Engineer: The target is a bacterial BFN domain-containing protein.

Target sequence: MVRMIVQGLTIDPSSNSPILILKDPEGERNLPIWIGLLEATAIASELEKVEFSRPMTHDLLRNIINGLGYSVGKITINDLKDNTFYAKIELMGPEGEVSIDSRPSDAIALALRAEAPIFVAKAVLDQSGISGQDEDQRSDEKWKDILEEMTPEDFGKYKM

Starting minibinder: QSPEEILEELKRRVRESDDEEVILMYAVAFMIYLRKNRSEGNEEEYRRLTREFFRFVFDFLEENQ

This is the structural model for those sequences.
Amino acid sequence: MVRMIVQGLTIDPSSNSPILILKDPEGERNLPIWIGLLEATAIASELEKVEFSRPMTHDLLRNIINGLGYSVGKITINDLKDNTFYAKIELMGPEGEVSIDSRPSDAIALALRAEAPIFVAKAVLDQSGISGQDEDQRSDEKWKDILEEMTPEDFGKYKM
Amino acid sequence: QSPEEILEELKRRVRESDDEEVILMYAVAFMIYLRKNRSEGNEEEYRRLTREFFRFVFDFLEENQ
């Protein structure tokens, strides 16, 4: 198992899909995980410490876990099969340890809120780890495209 | 275009959109853009703008359910 941290999010320029980037703080390899847009917003909101007027689903999930007397001990990304990543949420509580199957995106959204460590099986990182420089290159171009669609013509609608 | 101007434009686009995926993409895109452009001089401002837009988006989606 390799301890990893959330480096951030980016967008795959070929598919417009969000990519979650995990970083090995002791090494130079990152693990990119393609995730859904809703899951990306759950992760982004915690990375930025957004306070909502109502709890989001993953905040509610943490509150339920804690309300039952459990805590999130860790999460693991333990397998990659047919391009699908598998994760486990490891809970600690009054009746011992509980291991819950999860999508990596949900497990990570929860781990960020619970401040729980994230681990990746070495075999998964060996199969899918990449250099951090390759992912940085792809993300920069997509951002400019999305935000540059806000053109001077759009401002003209305001009749300044 | 300043981040504040981008924020106000994105809010307008959210109000005019009926596509939740497009609206959520605006939120994620804005956050990633501001994080890429952070420096010691603007970090708190950029984080504040990101939070403001996320709250706006989720309040909007909740009100229009």

Analyst: All structures and outcomes here are computed predictions, with no binding measurements behind them.

Engineer: The first candidate swaps binder Met31 to His. In helix 2, the methionine rests against target Leu9, Ala44 and Glu48. Does this damage the interface?

Analyst: No, predicted binding improves, making this the best design so far. His31 gives up target Leu9, keeps Ala44, reaches Leu47 and hydrogen-bonds to Glu48. Its ring probably suits a site that mixes nonpolar surface with an acidic group.

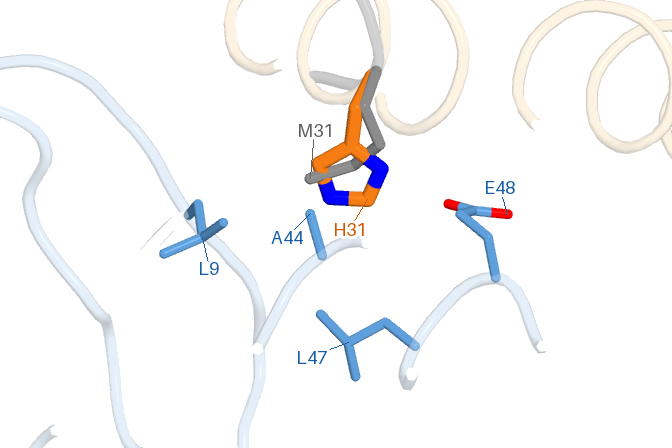
Met31 to His beside target Leu9, Ala44, Leu47 and Glu48, with the old side chain gray, the new one orange and target residues blue. Dashes in these pictures mark polar contacts in a single prediction; the description keeps to bonds found in a majority of the models.

Engineer: Does His31 to Ile, replacing that ring and its bond to target Glu48, bind less well?

Analyst: Yes, far less well in the model, so His31 stays. Isoleucine touches target Ala44 and Glu48 but loses Leu47 and the hydrogen bond. Its branched, nonpolar shape seems a poor fit.

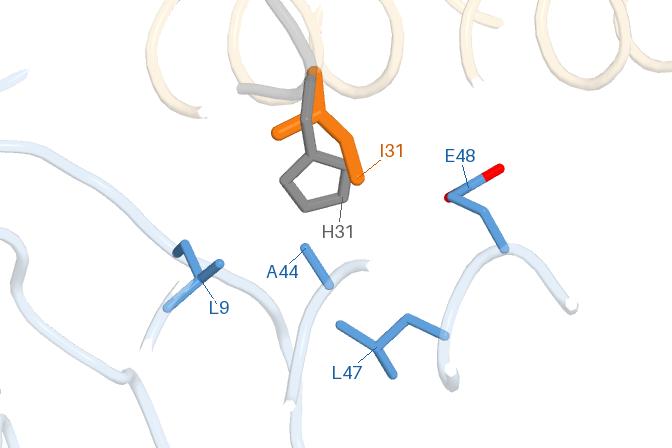
His31 to Ile near target Ala44, Leu47 and Glu48.

Engineer: Take Arg13 to His, Glu21 to Leu and Ala29 to Pro. In helix 1, Arg13 hydrogen-bonds to target Met150's backbone; in helix 2, Glu21 meets target Leu37, and Ala29 meets Trp143 and Leu147. Would binding weaken?

Analyst: Yes, the predicted loss is large. His13 has no lasting contact, Leu21 only grazes target Leu37, and Pro29 meets Met150 and Phe155. Proline may distort the helix, though its effect isn't isolated.

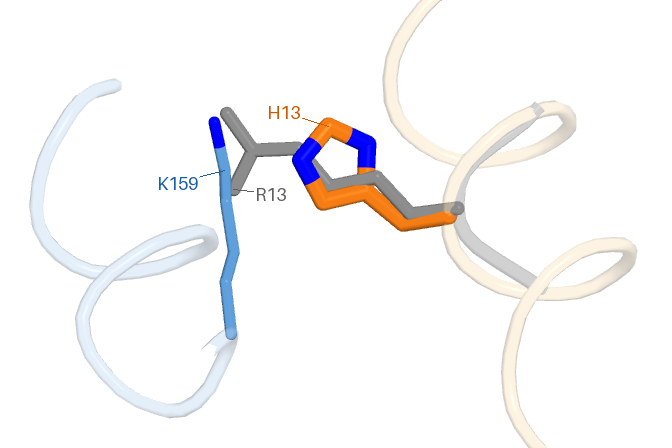
Arg13 to His near target Lys159, with the old binder overlaid on the new pose.

Engineer: Phe58, in helix 3, lies against target Thr41, Phe52 and Met56. Would Phe58 to Asn destabilise the complex?

Analyst: No, predicted stability is similar, and the swap isn't kept. Asn58 retains only target Phe52, suggesting the aromatic ring is dispensable.

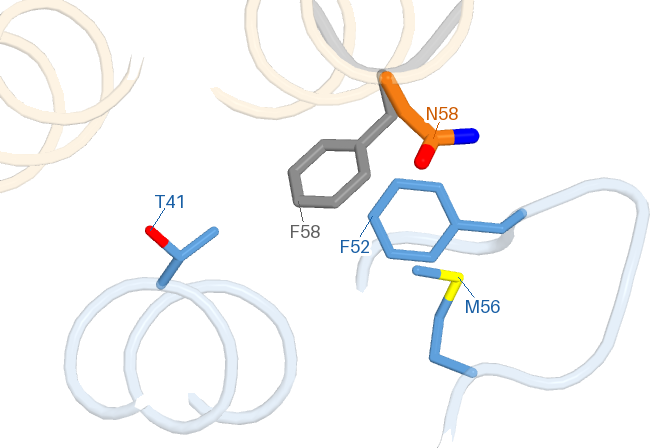
Phe58 to Asn near target Thr41, Phe52 and Met56.

Engineer: Consider Leu24 to Ala, Val28 to Thr and His31 to Gln, all in helix 2. Leu24 touches target Leu38, Val28 touches Ala40, and His31 bonds to Glu48. Is binding tighter?

Analyst: No, it is predicted to be much weaker. Ala24 meets target Leu37, Thr28 skims Ala40 and Thr41, and Gln31 keeps the Glu48 bond but loses Leu47. Binder Arg47 also loses its links to target Leu47 and Glu48. That one hydrogen bond apparently cannot offset the combined changes.

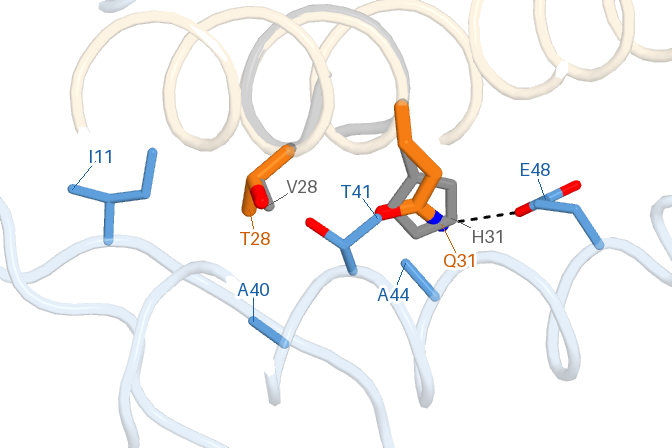
His31 to Gln and Val28 to Thr near target Ala40, Thr41, Ala44 and Glu48, with the old binder overlaid on the new pose.

Engineer: Does Arg13 to Lys, at the contact with target Met150, harm the interface?

Analyst: No, predicted binding holds, and Arg13 stays. Lysine only brushes target Leu147 and Glu148, so the lost backbone bond seems to matter little.

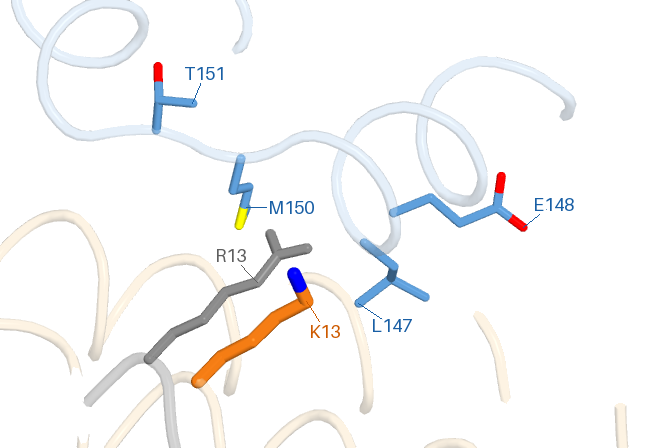
Arg13 to Lys near target Leu147, Glu148 and Met150.

Engineer: Does Phe58 to Leu, beside target Thr41, Phe52 and Met56, bind less well?

Analyst: Yes, predicted binding falls. Leu58 keeps target Phe52 and Met56, while binder Phe54 loses target Ser45. The contacts don't explain why leucine fares worse than asparagine.

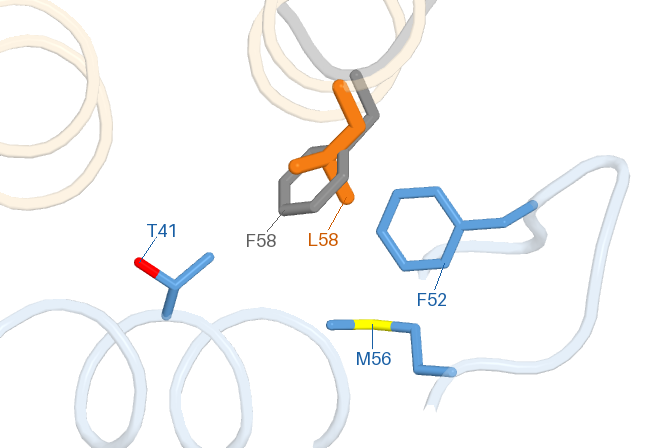
Phe58 to Leu near target Thr41, Phe52 and Met56.

Engineer: Tyr33, in helix 2, leans on target Leu147. Would Tyr33 to Gln weaken binding?

Analyst: No, it should bind about as well, and Tyr33 stays. Glutamine also reaches target Leu147, so that contact seems not to require a ring.

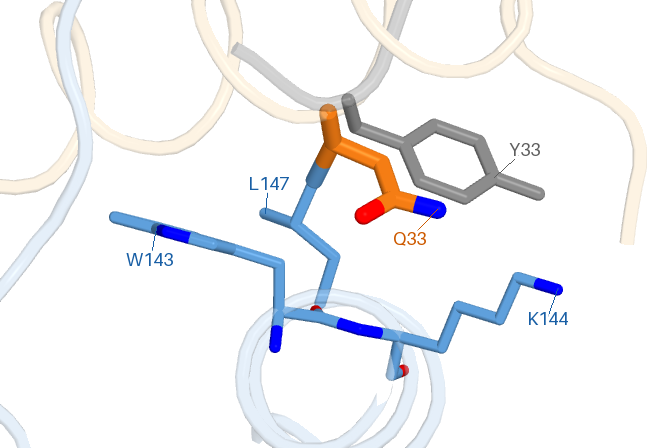
Tyr33 to Gln near target Trp143, Lys144 and Leu147.

Engineer: Now Leu10 to Ala, Glu21 to Asp and Phe54 to Trp. Leu10, in helix 1, grazes target Met150, and Glu21 meets Leu37. Phe54, in helix 3, sits among target Thr41, Ala44, Ser45, Val50 and Phe52. Is the complex destabilised?

Analyst: Yes, severely, the model predicts. Ala10 has no stable contact, Asp21 hardly reaches target Leu37, and Trp54 loses Ser45 and Phe52. Tryptophan may be too bulky, but the other swaps could share the blame.

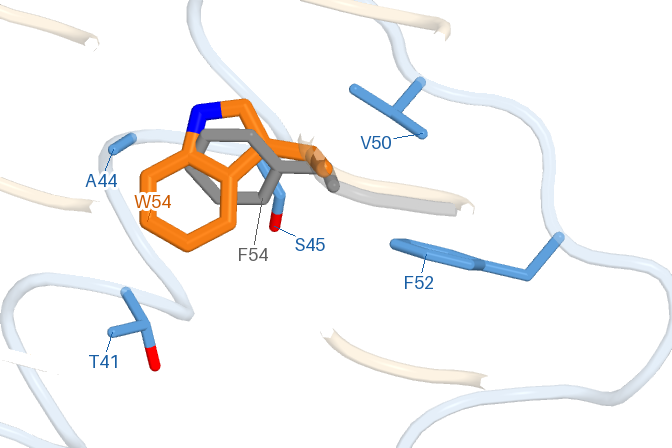
Phe54 to Trp among target Thr41, Ala44, Ser45, Val50 and Phe52.

Engineer: What about Leu24 to His, Ala29 to Gln and Arg51 to Gln? Leu24 touches target Leu38, and Ala29 touches Trp143 and Leu147. Arg51, in helix 3, meets target Val50 and bonds to Glu48's backbone. Is binding tighter?

Analyst: Yes, it is predicted to be tighter, and this becomes the best design so far. The pose shifts. His24 lies against target Leu37, Leu38 and Thr41, hydrogen-bonding to Thr41. Gln51 keeps Val50 and bonds to the target backbone at Glu48 and Lys49. Binder Gln29, Ile6 and Tyr33 now meet target Phe155. Pairing polar groups while retaining nonpolar contact may help, though no single swap can take the credit.

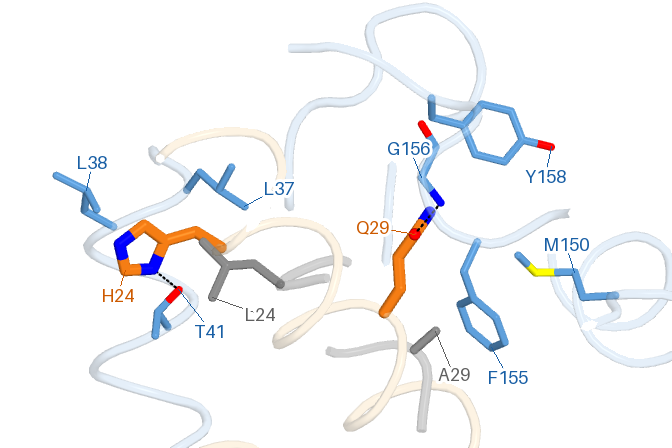
Leu24 to His and Ala29 to Gln near target Leu37, Leu38, Thr41 and Phe155.

Engineer: Take Arg13 to Tyr, Gln51 to Ile and Arg55 to Ile. Arg13 now skims target Pro152 and Phe155, Gln51 makes those backbone bonds, and Arg55, in helix 3, touches target Glu51. Does the interface suffer?

Analyst: Yes, binding is predicted to suffer. Tyr13 grazes target Gly156, and both isoleucines meet Val50. Ile51's side chain cannot hydrogen-bond to the target loop, a plausible but unisolated cause.

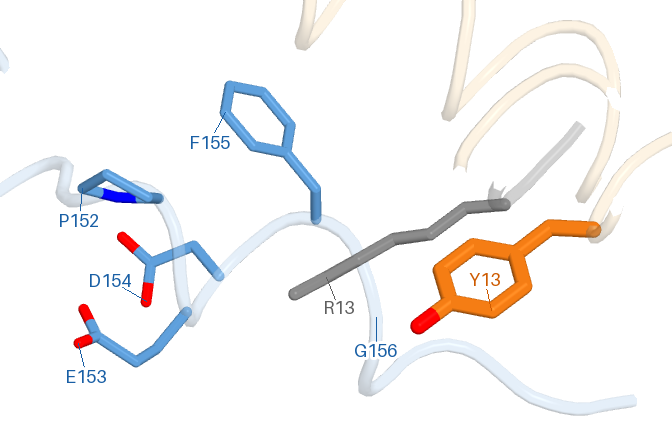
Arg13 to Tyr near target Pro152, Phe155 and Gly156.

Engineer: Lys36, in helix 2, lightly touches target Asp140, Trp143 and Leu147. Does Lys36 to Arg bind less well?

Analyst: No, about as well in the model, and Lys36 stays. Arginine forms salt bridges with target Asp136 and Asp140 and hydrogen-bonds to Thr10. Binder Ile6 and Tyr33 lose target Phe155, perhaps cancelling the gain.

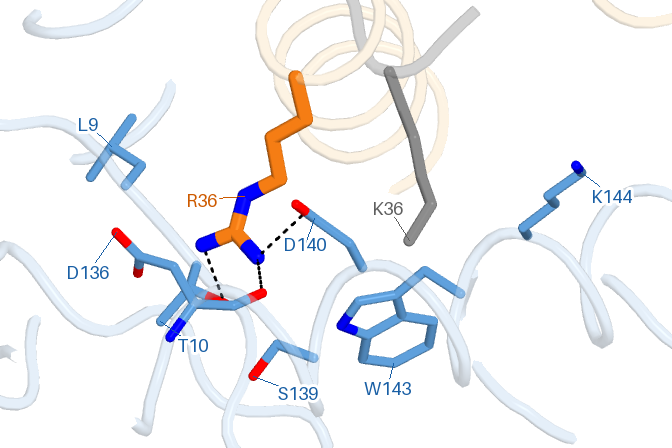
Lys36 to Arg near target Thr10, Asp136 and Asp140.

Engineer: Val28 rests on target Leu37 and Ala40. Would Val28 to Leu weaken binding?

Analyst: No, predicted binding is similar, so Val28 stays. Leucine also reaches target Leu9, Ile11 and Pro18, but binder His24 loses its bond to target Thr41, a possible trade-off.

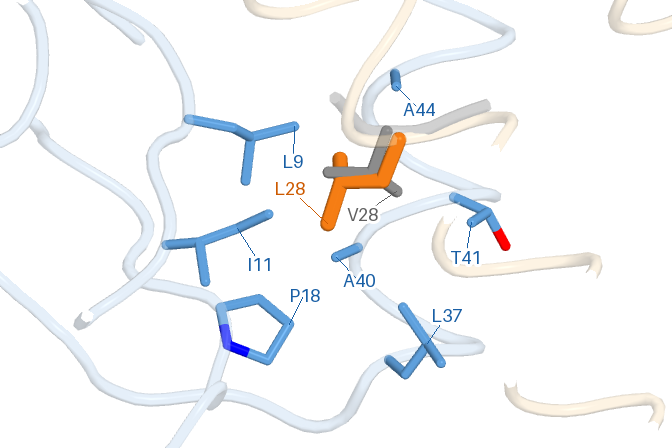
Val28 to Leu among target Leu9, Ile11, Pro18, Leu37 and Ala40.

Engineer: Consider Arg13 to Met, Met25 to Leu and Phe58 to Thr. Arg13 skims target Pro152 and Phe155. Met25, in helix 2, meets target Ile11, Leu37 and Met160, and Phe58 now meets Phe52, Arg54 and Met56. Would these destabilise the complex?

Analyst: No, computed stability hardly changes, and none is kept. Met13 has no persistent contact, Leu25 meets target Asn16 and Leu37, and Thr58 keeps Phe52 and Met56. These positions appear fairly tolerant.

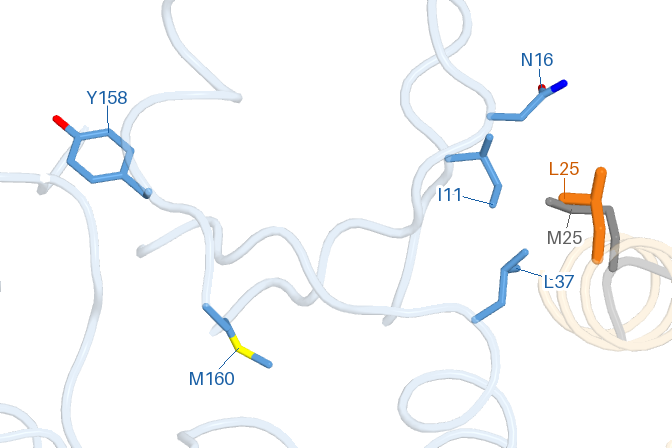
Met25 to Leu near target Ile11, Asn16, Leu37 and Met160.

Engineer: In the best design so far, does Phe58 to Asn, beside target Phe52, Arg54 and Met56, tighten binding?

Analyst: No, predicted binding is again essentially unchanged, and Phe58 stays. Asparagine retains target Phe52 and Met56, and the ring still seems optional.

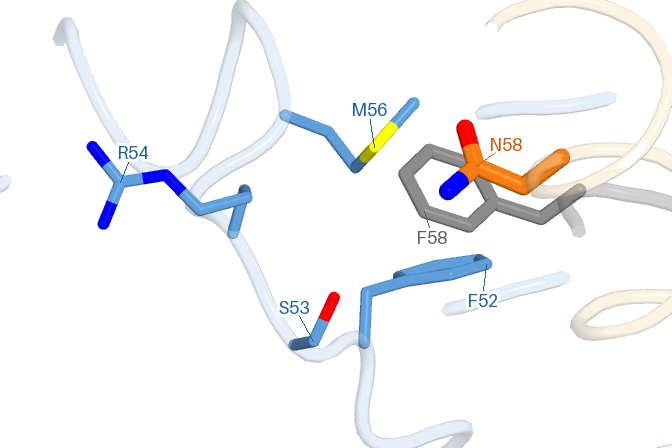
Phe58 to Asn near target Phe52, Arg54 and Met56.

Engineer: Now His24 to Asp, His31 to Lys and Thr50 to Asn. The histidines bond to target Thr41 and Glu48 respectively, and Thr50, in helix 3, touches Glu48. Is the interface damaged?

Analyst: Yes, badly, by prediction. The model finds no reliable placement for the binder, so new contacts can't be described. Removing both histidines is a plausible cause.

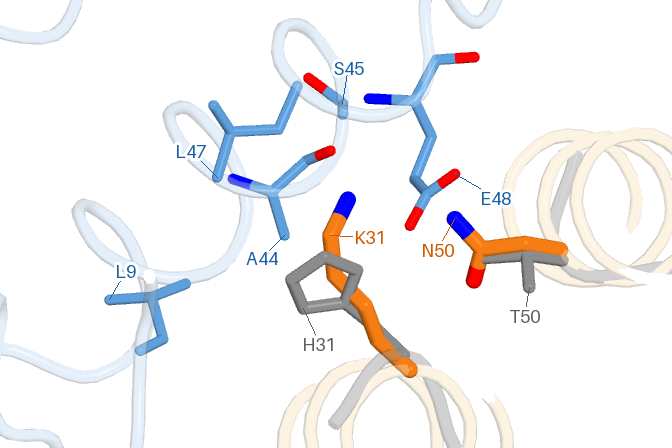
His31 to Lys and Thr50 to Asn near target Ala44, Leu47 and Glu48, with the variant overlaid on the earlier pose.

Engineer: Take Gln1 to Ile, His31 to Ile and Glu62 to Tyr. Gln1, at the chain's start, and Glu62, in helix 3, have no lasting contacts, while His31 bonds to target Glu48. Does this bind less well?

Analyst: Yes, far less well in the model. The pose shifts, Ile1 and Tyr62 remain unengaged, and Ile31 loses target Leu47 and the Glu48 bond. Ile31 is the likely cause, since it was harmful alone.

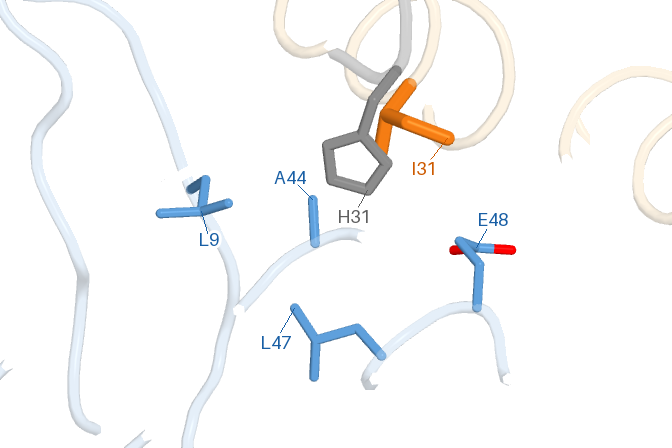
His31 to Ile near target Ala44, Leu47 and Glu48.

Engineer: Would binder Thr50 to Val, against target Glu48, weaken binding?

Analyst: No, predicted binding is similar, and Thr50 stays. The similarly shaped valine keeps that contact, suggesting the hydroxyl is unnecessary.

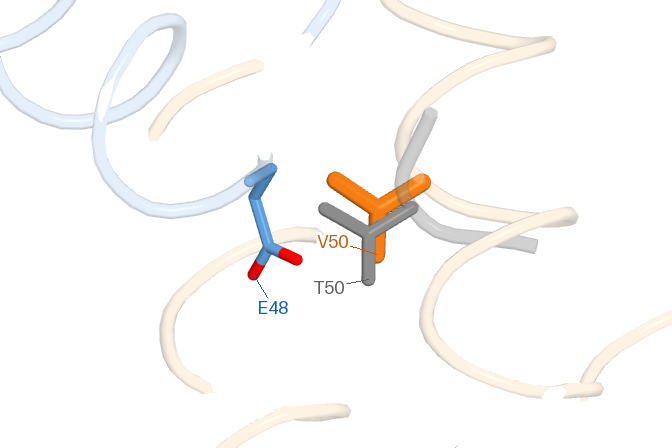
Thr50 to Val beside target Glu48.

Engineer: Glu9, in helix 1, now has no stable target contact. Would Glu9 to Ile destabilise the complex?

Analyst: No, predicted stability is about the same, probably because isoleucine doesn't engage the target either. Glu9 stays.

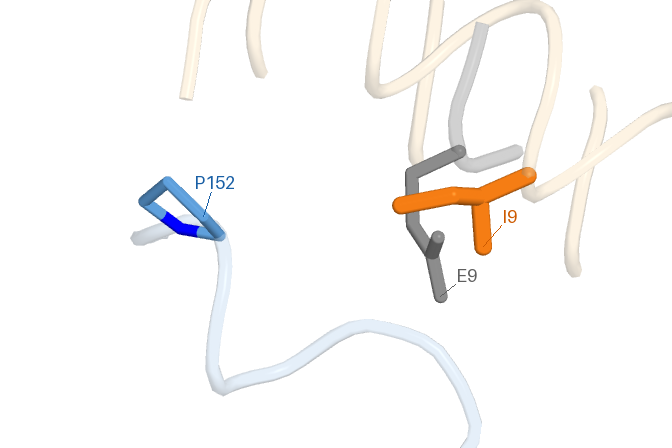
Glu9 to Ile near target Pro152.

Engineer: Which design is best overall?

Analyst: The one carrying Met31 to His, Leu24 to His, Ala29 to Gln and Arg51 to Gln. It is predicted to bind far better than the start, with a confidently modelled interface.

Final sequence: QSPEEILEELKRRVRESDDEEVIHMYAVQFHIYLRKNRSEGNEEEYRRLTQEFFRFVFDFLEENQ

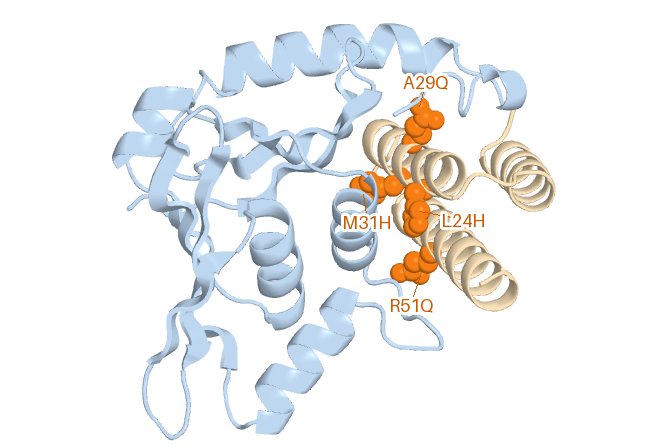
The final complex, with the target pale blue, the binder pale orange and side chains that differ from the start as orange spheres.

Engineer: What does this target want from a binder?

Analyst: The predictions favor binder helices 2 and 3 against the target's Leu37 to Glu48 helix and the following loop. The clearest preference is histidine at binder position 31, touching target Ala44 and Leu47 and bonding to Glu48. Binder His24 and Gln51, favored as a set with Gln29, supply hydrogen bonds to target Thr41 and the loop backbone. Binder Met25, Val28, Ile32 and Phe54 provide nonpolar contact, with Phe54 spanning the target's helix and loop.

Binder positions 9, 13, 33, 36 and 50 tolerate some change, and 58 accepts asparagine, though leucine fares worse. The predictions argue against isoleucine at 31 and, less certainly because they come with other swaps, proline at 29, isoleucine at 51, tryptophan at 54 and replacing both histidines. Extra contacts at 28 or 36, which come with losses elsewhere, bring no predicted gain.